Q: The target is the DNA polymerase III subunit epsilon-like protein from Hippocampus, or possibly one domain of it: MHDFAMVFFDLETTGLDTRGCHIIQLGAVCGNQTFNAYIVPQRPITQRAYEVNGFYVADDILYRRKKAKPTVTINRALTNFFRFLRSLERPVCLAAHNANSFHVRILTRLLWRFHYFWKFRRVVHFYLDTLQVSRKINPGGSHKLKDLVGKDYDAHNGLEDAKVLQGLWKRWALNDRDVQNFLFEW

The starting design is a 68-residue minibinder: MTYEEIFDYIRAVAEARGHGNIDFEAYFRAFLKKQDISREELESFSPKDLRLFRDHFLIELAEDEAAR

Backbone model:
């Protein structure tokens, strides 16, 4: 029995290149507790990212699908996200769909860049990639989050993606030994 | 490892990568302060965390040199 909080998160980004993109939205959920931040874009939003997530900037205002989104700086978002994680009062495992090749890679780089990584490392002990889990337990099927959920939802909204991912995780109902096999130390 | 051993190790790796034209001690101490890492915490790092710290330090050093 491991004693950590499983926190599901999703990043929406300015681009698909994990080495150079920045975060536009950070959504997270643990049980009934949620976190959501829209972040002042540090890079222009690429056309491909816009096509995927619906974010664009007009007149210095961030929009998603024609709705204005109030933003905070990346520093405030990371400070508030850290406070959210610490409020859970347990070591954290960060879980995301495609964490290994996308979300955790981007988050780690930005945590390093903005000098939050070692603060987070004291609280976040593990990460887990739900895409990797999906491929192991359901080989041969689609592993896209939308297909795994099997219902319509506001896809590529960071908070909504995190919520549906938590629901999928609960439906999988993995035992503690199987969970342990998918944990990575950050 | 002691603070001094860790410092010497990371300096040697930085020099092997061509980063030898700075005051390493001043930069290293500033980095620790920026990251809010105490001497005691640094000396308690696991081998994995020490490698991660090394990589983080070297990436930031390289970025700072490119920006000068």
């Amino acid at each position: 029995m491991h004693d950590f909080a499983m926190v599901f998160f999703d990043l929406e980004t300015t681009g698909l290149d994990t080495r150079g993109c920045h975060i536009i939205q950070l959504g997270a959920v643990c049980g009934n507790q949620t976190f959501n931040a829209y972040i002042v874009p540090q890079r222009p939003i690429t056309q491909r990212a816009y096509e995927v997530n619906g974010f664009y900037v007009a007149d210095d205002i961030l929009y998603r699908r024609k709705k204005a989104k109030p933003t905070v700086t990346i520093n405030r978002a990371l400070t508030n996200f850290f406070r959210f994680l610490r409020s859970l009062e347990r070591p954290v495992c960060l879980a995301a769909h495609n964490a290994n090749s996308f979300h955790v890679r981007i988050l780690t780089r930005l945590l390093w860049r903005f000098h939050y990584f070692w603060k987070f490392r004291r609280v976040v002990h593990f990460y887990l990639d739900t895409l990797q889990v999906s491929r192991k337990i359901n080989p041969g099927g689609s592993h896209k989050l939308k297909d795994l959920v099997g219902k319509d939802y506001d896809a590529h909204n960071g908070l909504e993606d995190a919520k549906v991912l938590q629901g999928l995780w609960k439906r999988w109902a993995l035992n503690d030994r199987d969970v342990q096999n998918f944990l990575f130390e950050w | 490892m002691t603070y001094e051993e860790i410092f010497d190790y990371i300096r040697a790796v930085a020099e092997a990568r061509g980063h030898g034209n700075i005051d390493f001690e001043a930069y290293f101490r500033a980095f620790l302060k920026k990251q809010d890492i105490s001497r005691e915490e640094l000396e308690s790092f696991s081998p994995k965390d020490l490698r991660l710290f090394r990589d983080h330090f070297l990436i930031e050093l390289a970025e700072d040199e490119a920006a000068r």

Where do they meet?

A: The site is a mostly helical patch of the target, with aromatic W112, H115, F117 and W118 amid basic R109, R113, K119, R121 and R122, and E185 and W186 nearby. Every residue numbered above 68 is the target's; the rest are the binder's. The binder reaches the site with helices 2, 3 and 4 and the loops between them. All structures here are computed, not measured, and each effect reflects how a prediction model scores the interface. Every mutant is built on, and compared with, the best design so far, the incumbent.

Q: What happens with F45Y and E60G? Loop residue F45 lies against W118, while E60 in helix 4 only grazes W112 and H115.

A: The modelled interface deteriorates sharply, and the binder cannot be placed reliably. The added hydroxyl may fit poorly beside W118, or glycine may loosen the helix.

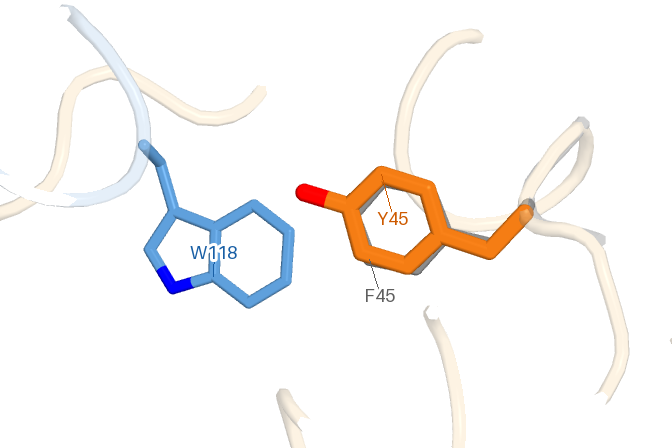
F45Y beside W118, with the old side chain in gray, the new one in orange and target residues in blue. Dashes in these pictures mark polar contacts in a single prediction; the text follows the consensus of the predictions, so the two can differ.

Q: And A26L with I59F? A26 in helix 2 makes no lasting target contact, and I59 in helix 4 rests on W112.

A: This mutant ranks higher and becomes the incumbent. F59 spans R109, W112 and R113, while L52 gains W186, D55 gains W112, and E60 hydrogen-bonds to H115. An aromatic ring plausibly suits a tryptophan flanked by arginines, though L26, still off the target, could help indirectly.

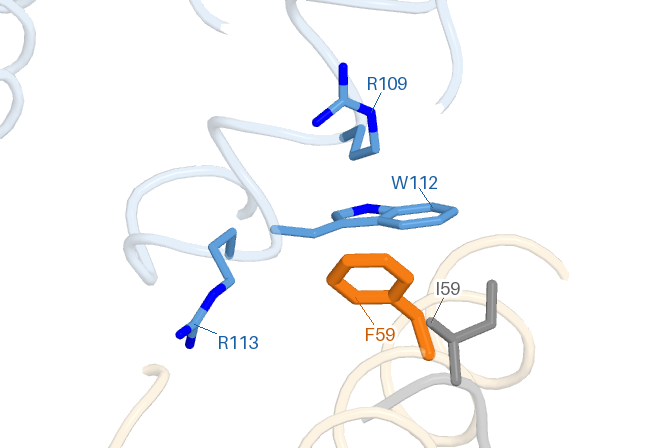
I59F with target residues R109, W112 and R113.

Q: K34 in helix 2 touches H115, F53 in helix 4 touches W118, and F59 covers that arginine-flanked patch. What about K34N, F53S and F59V?

A: Predicted binding is greatly reduced, with no dependable placement. Two large rings disappear together, which probably removes too much nonpolar surface.

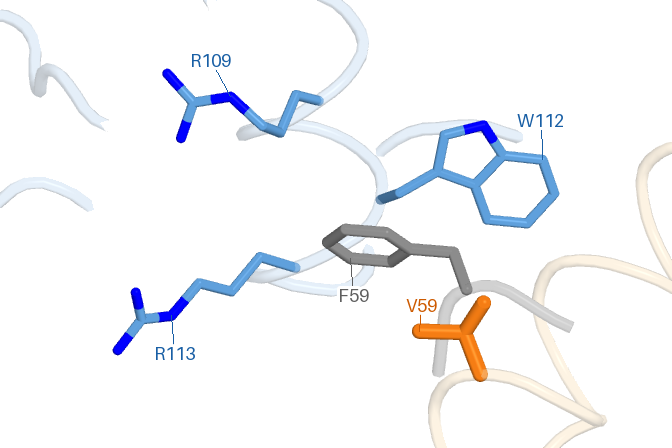
F59V with target residues R109, W112 and R113.

Q: How do L52I and H56L fare in helix 4? L52 contacts F117, W118 and W186. H56 sits on W112 and hydrogen-bonds to its backbone and to W118.

A: The mutant is far inferior by the score. I52 trades W186 for R121, and Q35 loses its hydrogen bond to H115. L56 touches W112 and F117 but cannot make histidine's hydrogen bonds, a likely cost.

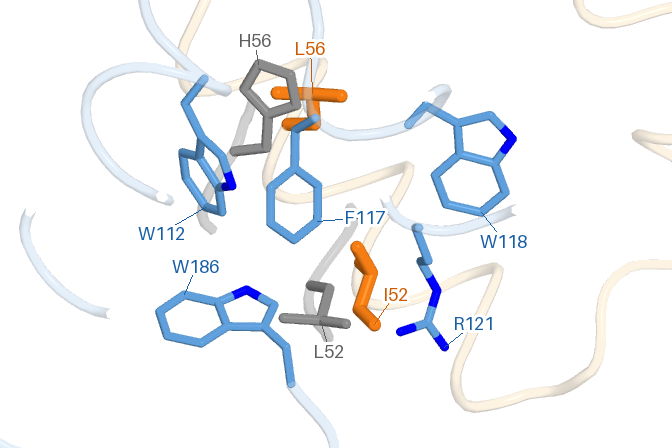
L52I and H56L with target residues W112, F117, W118, R121 and W186.

Q: What of F45W and L52K, where both original residues lean on W118, and L52 also on F117 and W186?

A: It ranks much lower, and no trustworthy complex emerges. Lysine would put a charge among aromatic rings near R121, and tryptophan may be too bulky at 45.

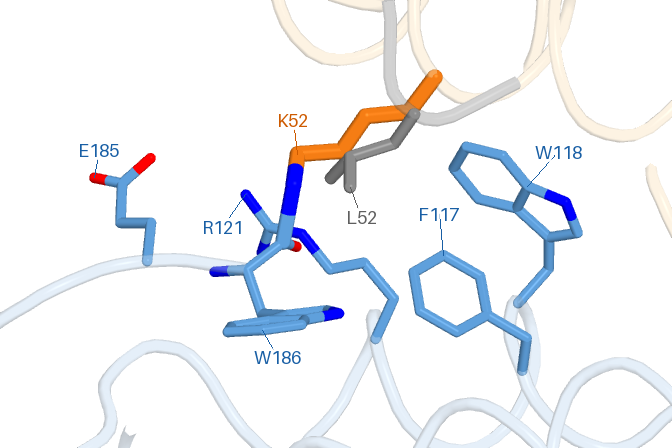
L52K with target residues F117, W118, R121, E185 and W186.

Q: K34 touches H115. In the next loop, the backbone of D36 hydrogen-bonds to R122 and I37 meets W118. What do K34E, D36K and I37L do?

A: The modelled interface deteriorates, and the binder shifts. E34 and L37 keep the old partners, but K36 now engages F114, Y116 and K119. E41 gains a salt bridge to K119, while L52 loses F117 and W186. The two charge reversals may favor a position that covers the aromatic patch less well.

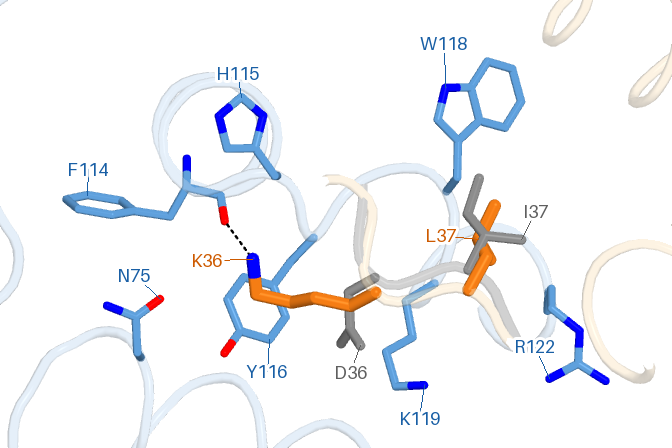
D36K and I37L, with the old binder laid onto the new pose, near target residues including F114, Y116, W118, K119 and R122.

Q: How about E41H, F53K and H56Q? E41 in helix 3 forms a salt bridge with R122, F53 lies on W118, and H56 bonds to both W112 and W118.

A: It is predicted to bind much more weakly, and its position is uncertain. Losing the salt bridge, putting a charge against W118 and removing the histidine ring could each contribute.

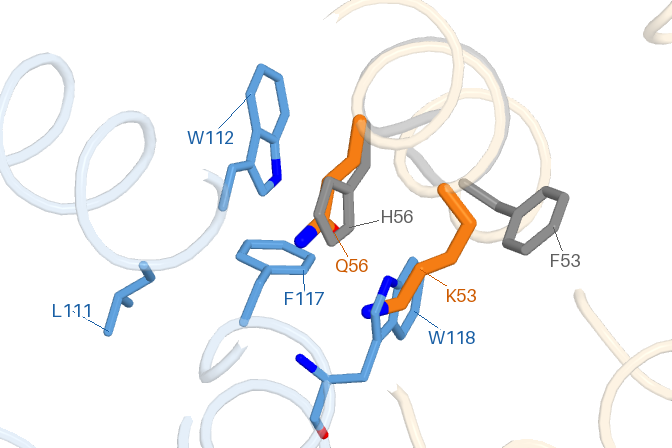
H56Q and F53K, laid onto the earlier design's pose, with target residues L111, W112, F117 and W118.

Q: Q35 in helix 2 hydrogen-bonds to H115 and touches both it and W118, which F53 also touches. What follows from Q35T and F53I?

A: Predicted binding is strongly reduced. Both new residues still meet W118, but T35 loses H115 and L52 loses F117. Threonine is probably too short to reach H115, and two beta-branched side chains may sit awkwardly in helices.

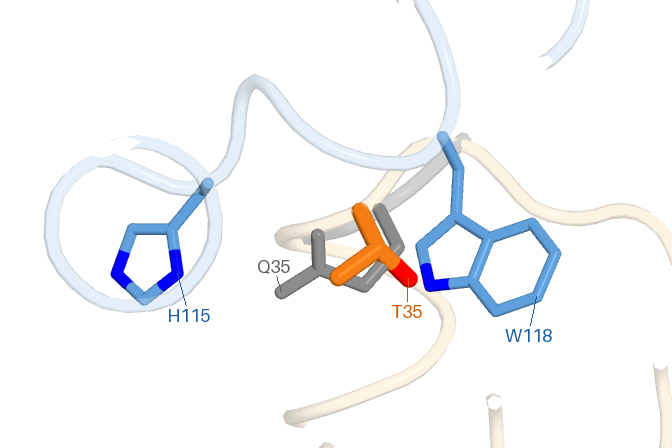
Q35T with target residues H115 and W118.

Q: And H19Y, F53L and E60Y? Loop residue H19 has no consistent target contact, F53 rests on W118, and E60 hydrogen-bonds to H115.

A: The modelled interface improves greatly, and all three mutations are carried forward. Y19 stays off the target, L53 keeps W118, and Y60 lies against H115 in place of the hydrogen bond. Ring-to-ring packing may explain the gain, but no mutation is isolated.

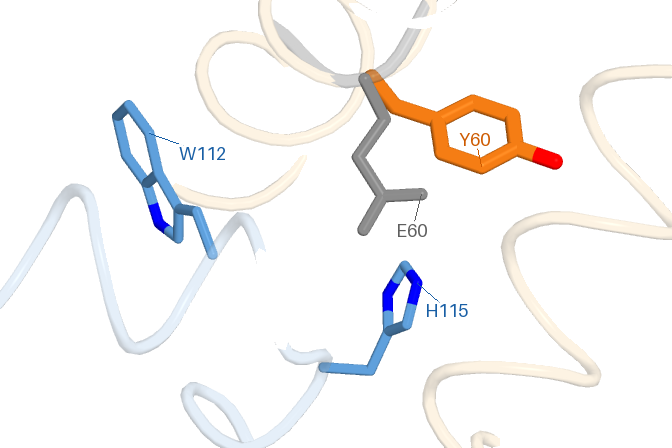
E60Y with target residues W112 and H115.

Q: Q35 bonds to H115 and touches W118, L52 sits among the three aromatics, and E63 in helix 4 now pairs with R113. What about Q35R, L52D and E63D?

A: This one ranks far lower, with no reliable binding mode. Aspartate is a poor match for the nonpolar surroundings of 52, arginine adds positive charge near a basic surface, and the shorter D63 may miss R113.

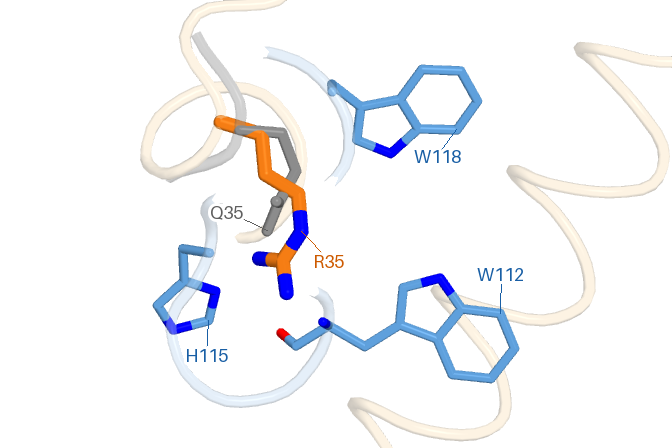
Q35R, laid onto the earlier design's pose, with target residues W112, H115 and W118.

Q: What if those same Q35 and L52 contacts are varied by Q35E and L52I, along with D64S at a helix 4 position lacking steady target contact?

A: The mutant is superior by the score and takes over as incumbent. E35 keeps the H115 hydrogen bond and packs against H115 and W118, I52 keeps all three aromatics, and S64 stays clear. K48 gains a bond to the W186 backbone, though it nears the like-charged R121. Glutamate may suit the basic surroundings. Since I52 is accepted here, H56L looks the likelier cause of that pair's earlier drop.

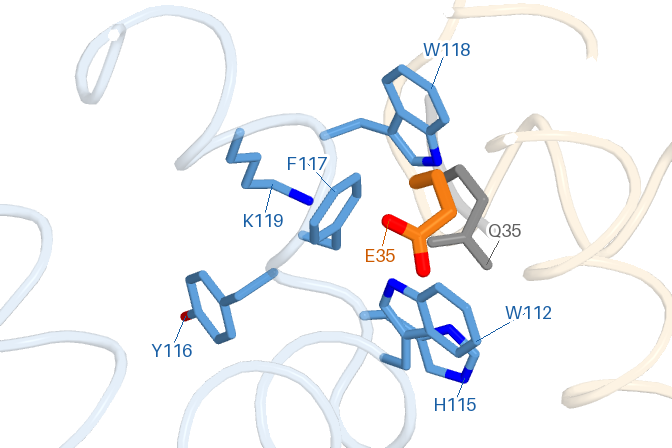
Q35E with target residues W112, H115, Y116, F117, W118 and K119.

Q: E35 holds H115 and W118, D36 bonds to R122 through its backbone, and S64 is free of the target. How do E35N, D36G and S64Y compare?

A: Predicted binding is reduced. The three positions keep their contact patterns, but K48 and I52 both lose W186. Removing two negative charges near a basic patch may matter; the local contacts alone do not explain the result.

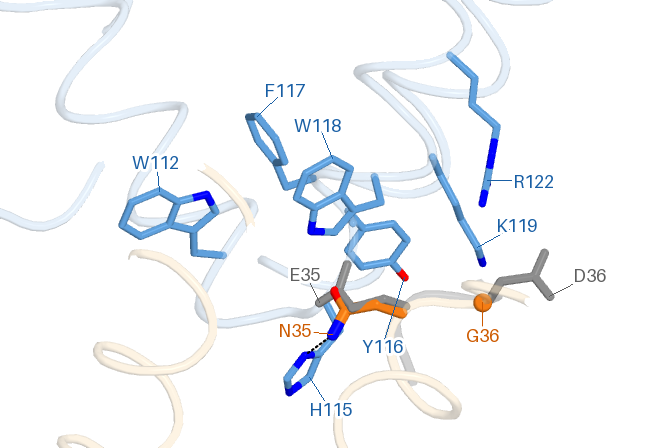
E35N and D36G with target residues including H115, W118, K119 and R122.

Q: I37 and L53 both lie against W118. What do I37V and L53F change?

A: Predicted binding is essentially unchanged, so the incumbent stays. Both still touch W118, while F31 gains H115 and E35 bonds to the W118 backbone. Unless the mutations cancel, either phenylalanine or leucine serves at 53, hinting that F53L did not drive the earlier large gain.

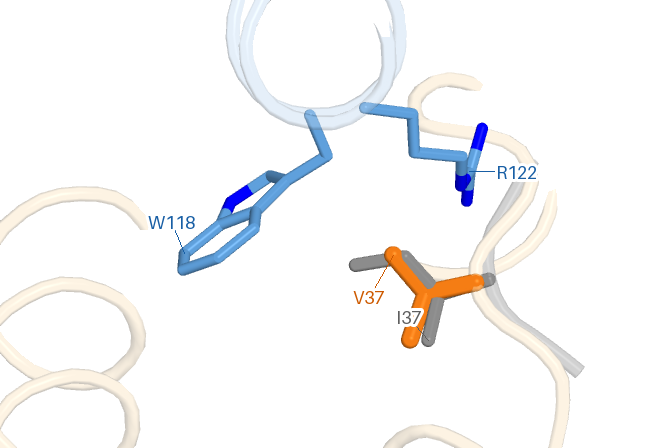
I37V with target residues W118 and R122.

Q: What about F45Y, K48R and L53W? F45 and L53 contact W118. K48 in helix 4 pairs with E185, bonds to the W186 backbone and sits near R121.

A: It is predicted to bind far more weakly, without a credible placement. Two enlarged side chains may crowd W118, and arginine may fit less well beside R121.

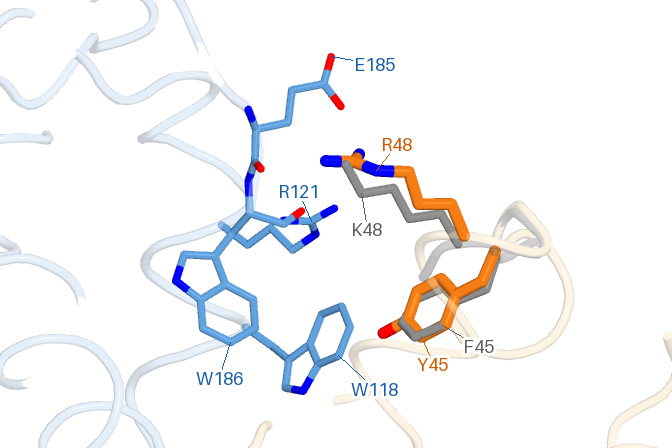
K48R and F45Y, laid onto the earlier design's pose, with target residues W118, R121, E185 and W186.

Q: K34 touches H115 and now bonds to K119 through its backbone, while H56 bonds to W112 and W118. And with K34Y and H56I?

A: The modelled interface deteriorates markedly. Y34 preserves both contacts. I56 packs against W112, F117 and W118 without either hydrogen bond, and K48 and I52 lose W186. As with leucine, nonpolar contact seems not to replace histidine's polar anchoring.

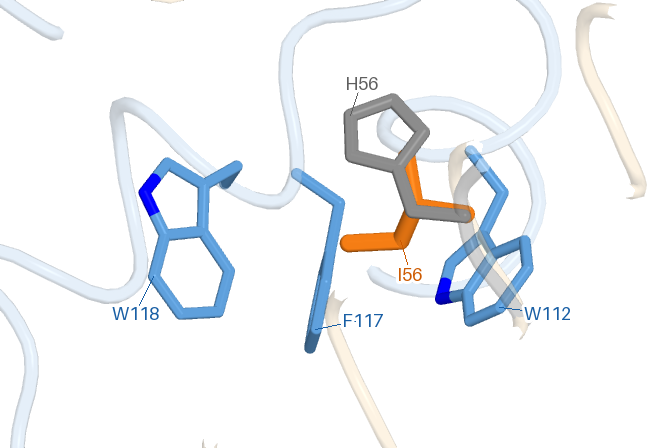
H56I, with the old binder laid onto the new pose, near target residues W112, F117 and W118.

Q: How do F45Y, K48D and Y60N do, given F45 on W118, K48 on E185 and W186, and Y60 on H115?

A: The mutant is greatly inferior by the score, and its placement is unresolved. D48 would face the like-charged E185, and N60 gives up the ring against H115. F45Y again accompanies a large drop, though never alone.

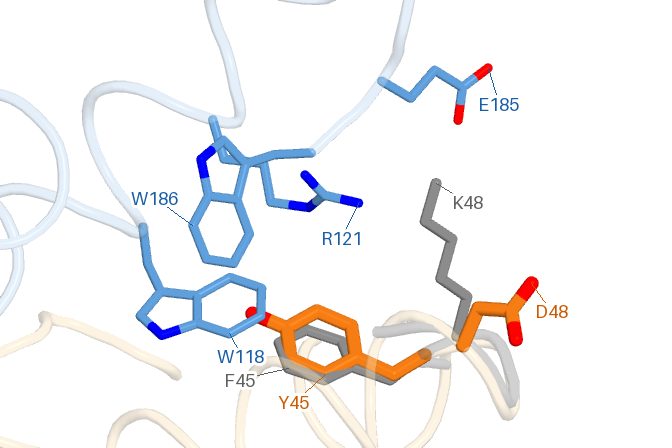
K48D and F45Y, laid onto the earlier design's pose, with target residues W118, R121, E185 and W186.

Q: E41 pairs with R122, and F45 rests on W118. What comes of E41Q and F45I?

A: It ranks much lower. Q41 retains only a neutral hydrogen bond to R122, I45 has no stable target contact, and K48 and I52 lose W186. Both the charge and the ring's reach probably matter.

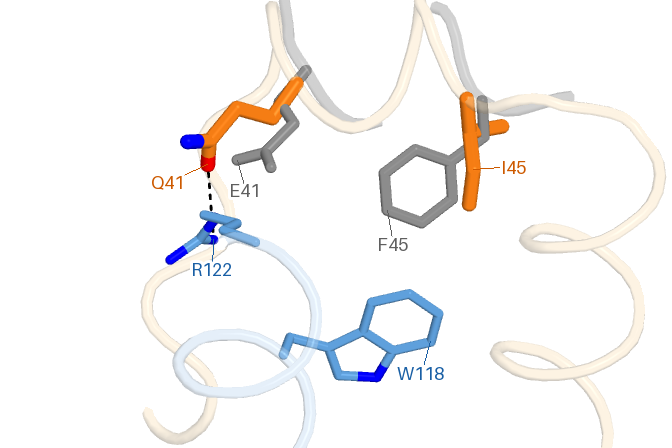
E41Q and F45I with target residues W118 and R122.

Q: Which design is best overall?

A: The one carrying H19Y, A26L, Q35E, L52I, F53L, I59F, E60Y and D64S ranks far higher than the start, with a confidently predicted interface. Its sequence is: MTYEEIFDYIRAVAEARGYGNIDFELYFRAFLKKEDISREELESFSPKDLRILRDHFLFYLAESEAAR

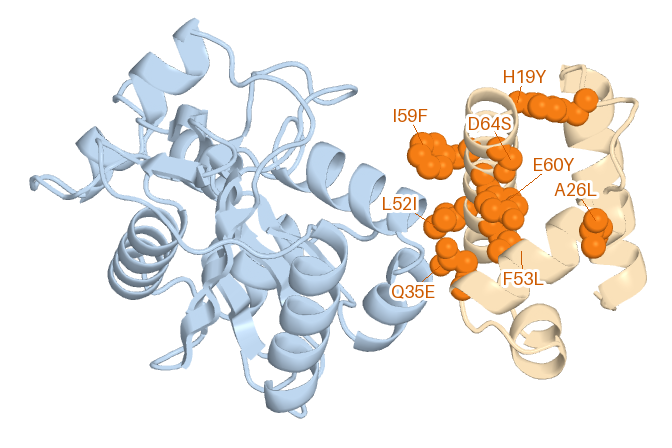
The final complex, with the target pale blue, the binder pale orange and side chains that differ from the start as orange spheres.

Q: What does this target want from a binder?

A: The predictions favor a close nonpolar fit around the target's W118: phenylalanine at binder position 45, isoleucine or valine at 37, isoleucine or leucine at 52, and leucine or phenylalanine at 53. They favor histidine at 56, bonding to W112 and W118, with aromatic rings at 59 against W112 and R113 and at 60 against H115.

Around that core, they favor glutamate at 35 for H115, acidic E41, D49 and E63 opposite R122, R121 and R113, and K48 opposite E185. They argue against charges at 52 or 53, replacing F45 or H56, shortening 35, and removing acids that face the basic rim. Because the mutations come in groups, each single-position preference remains an inference.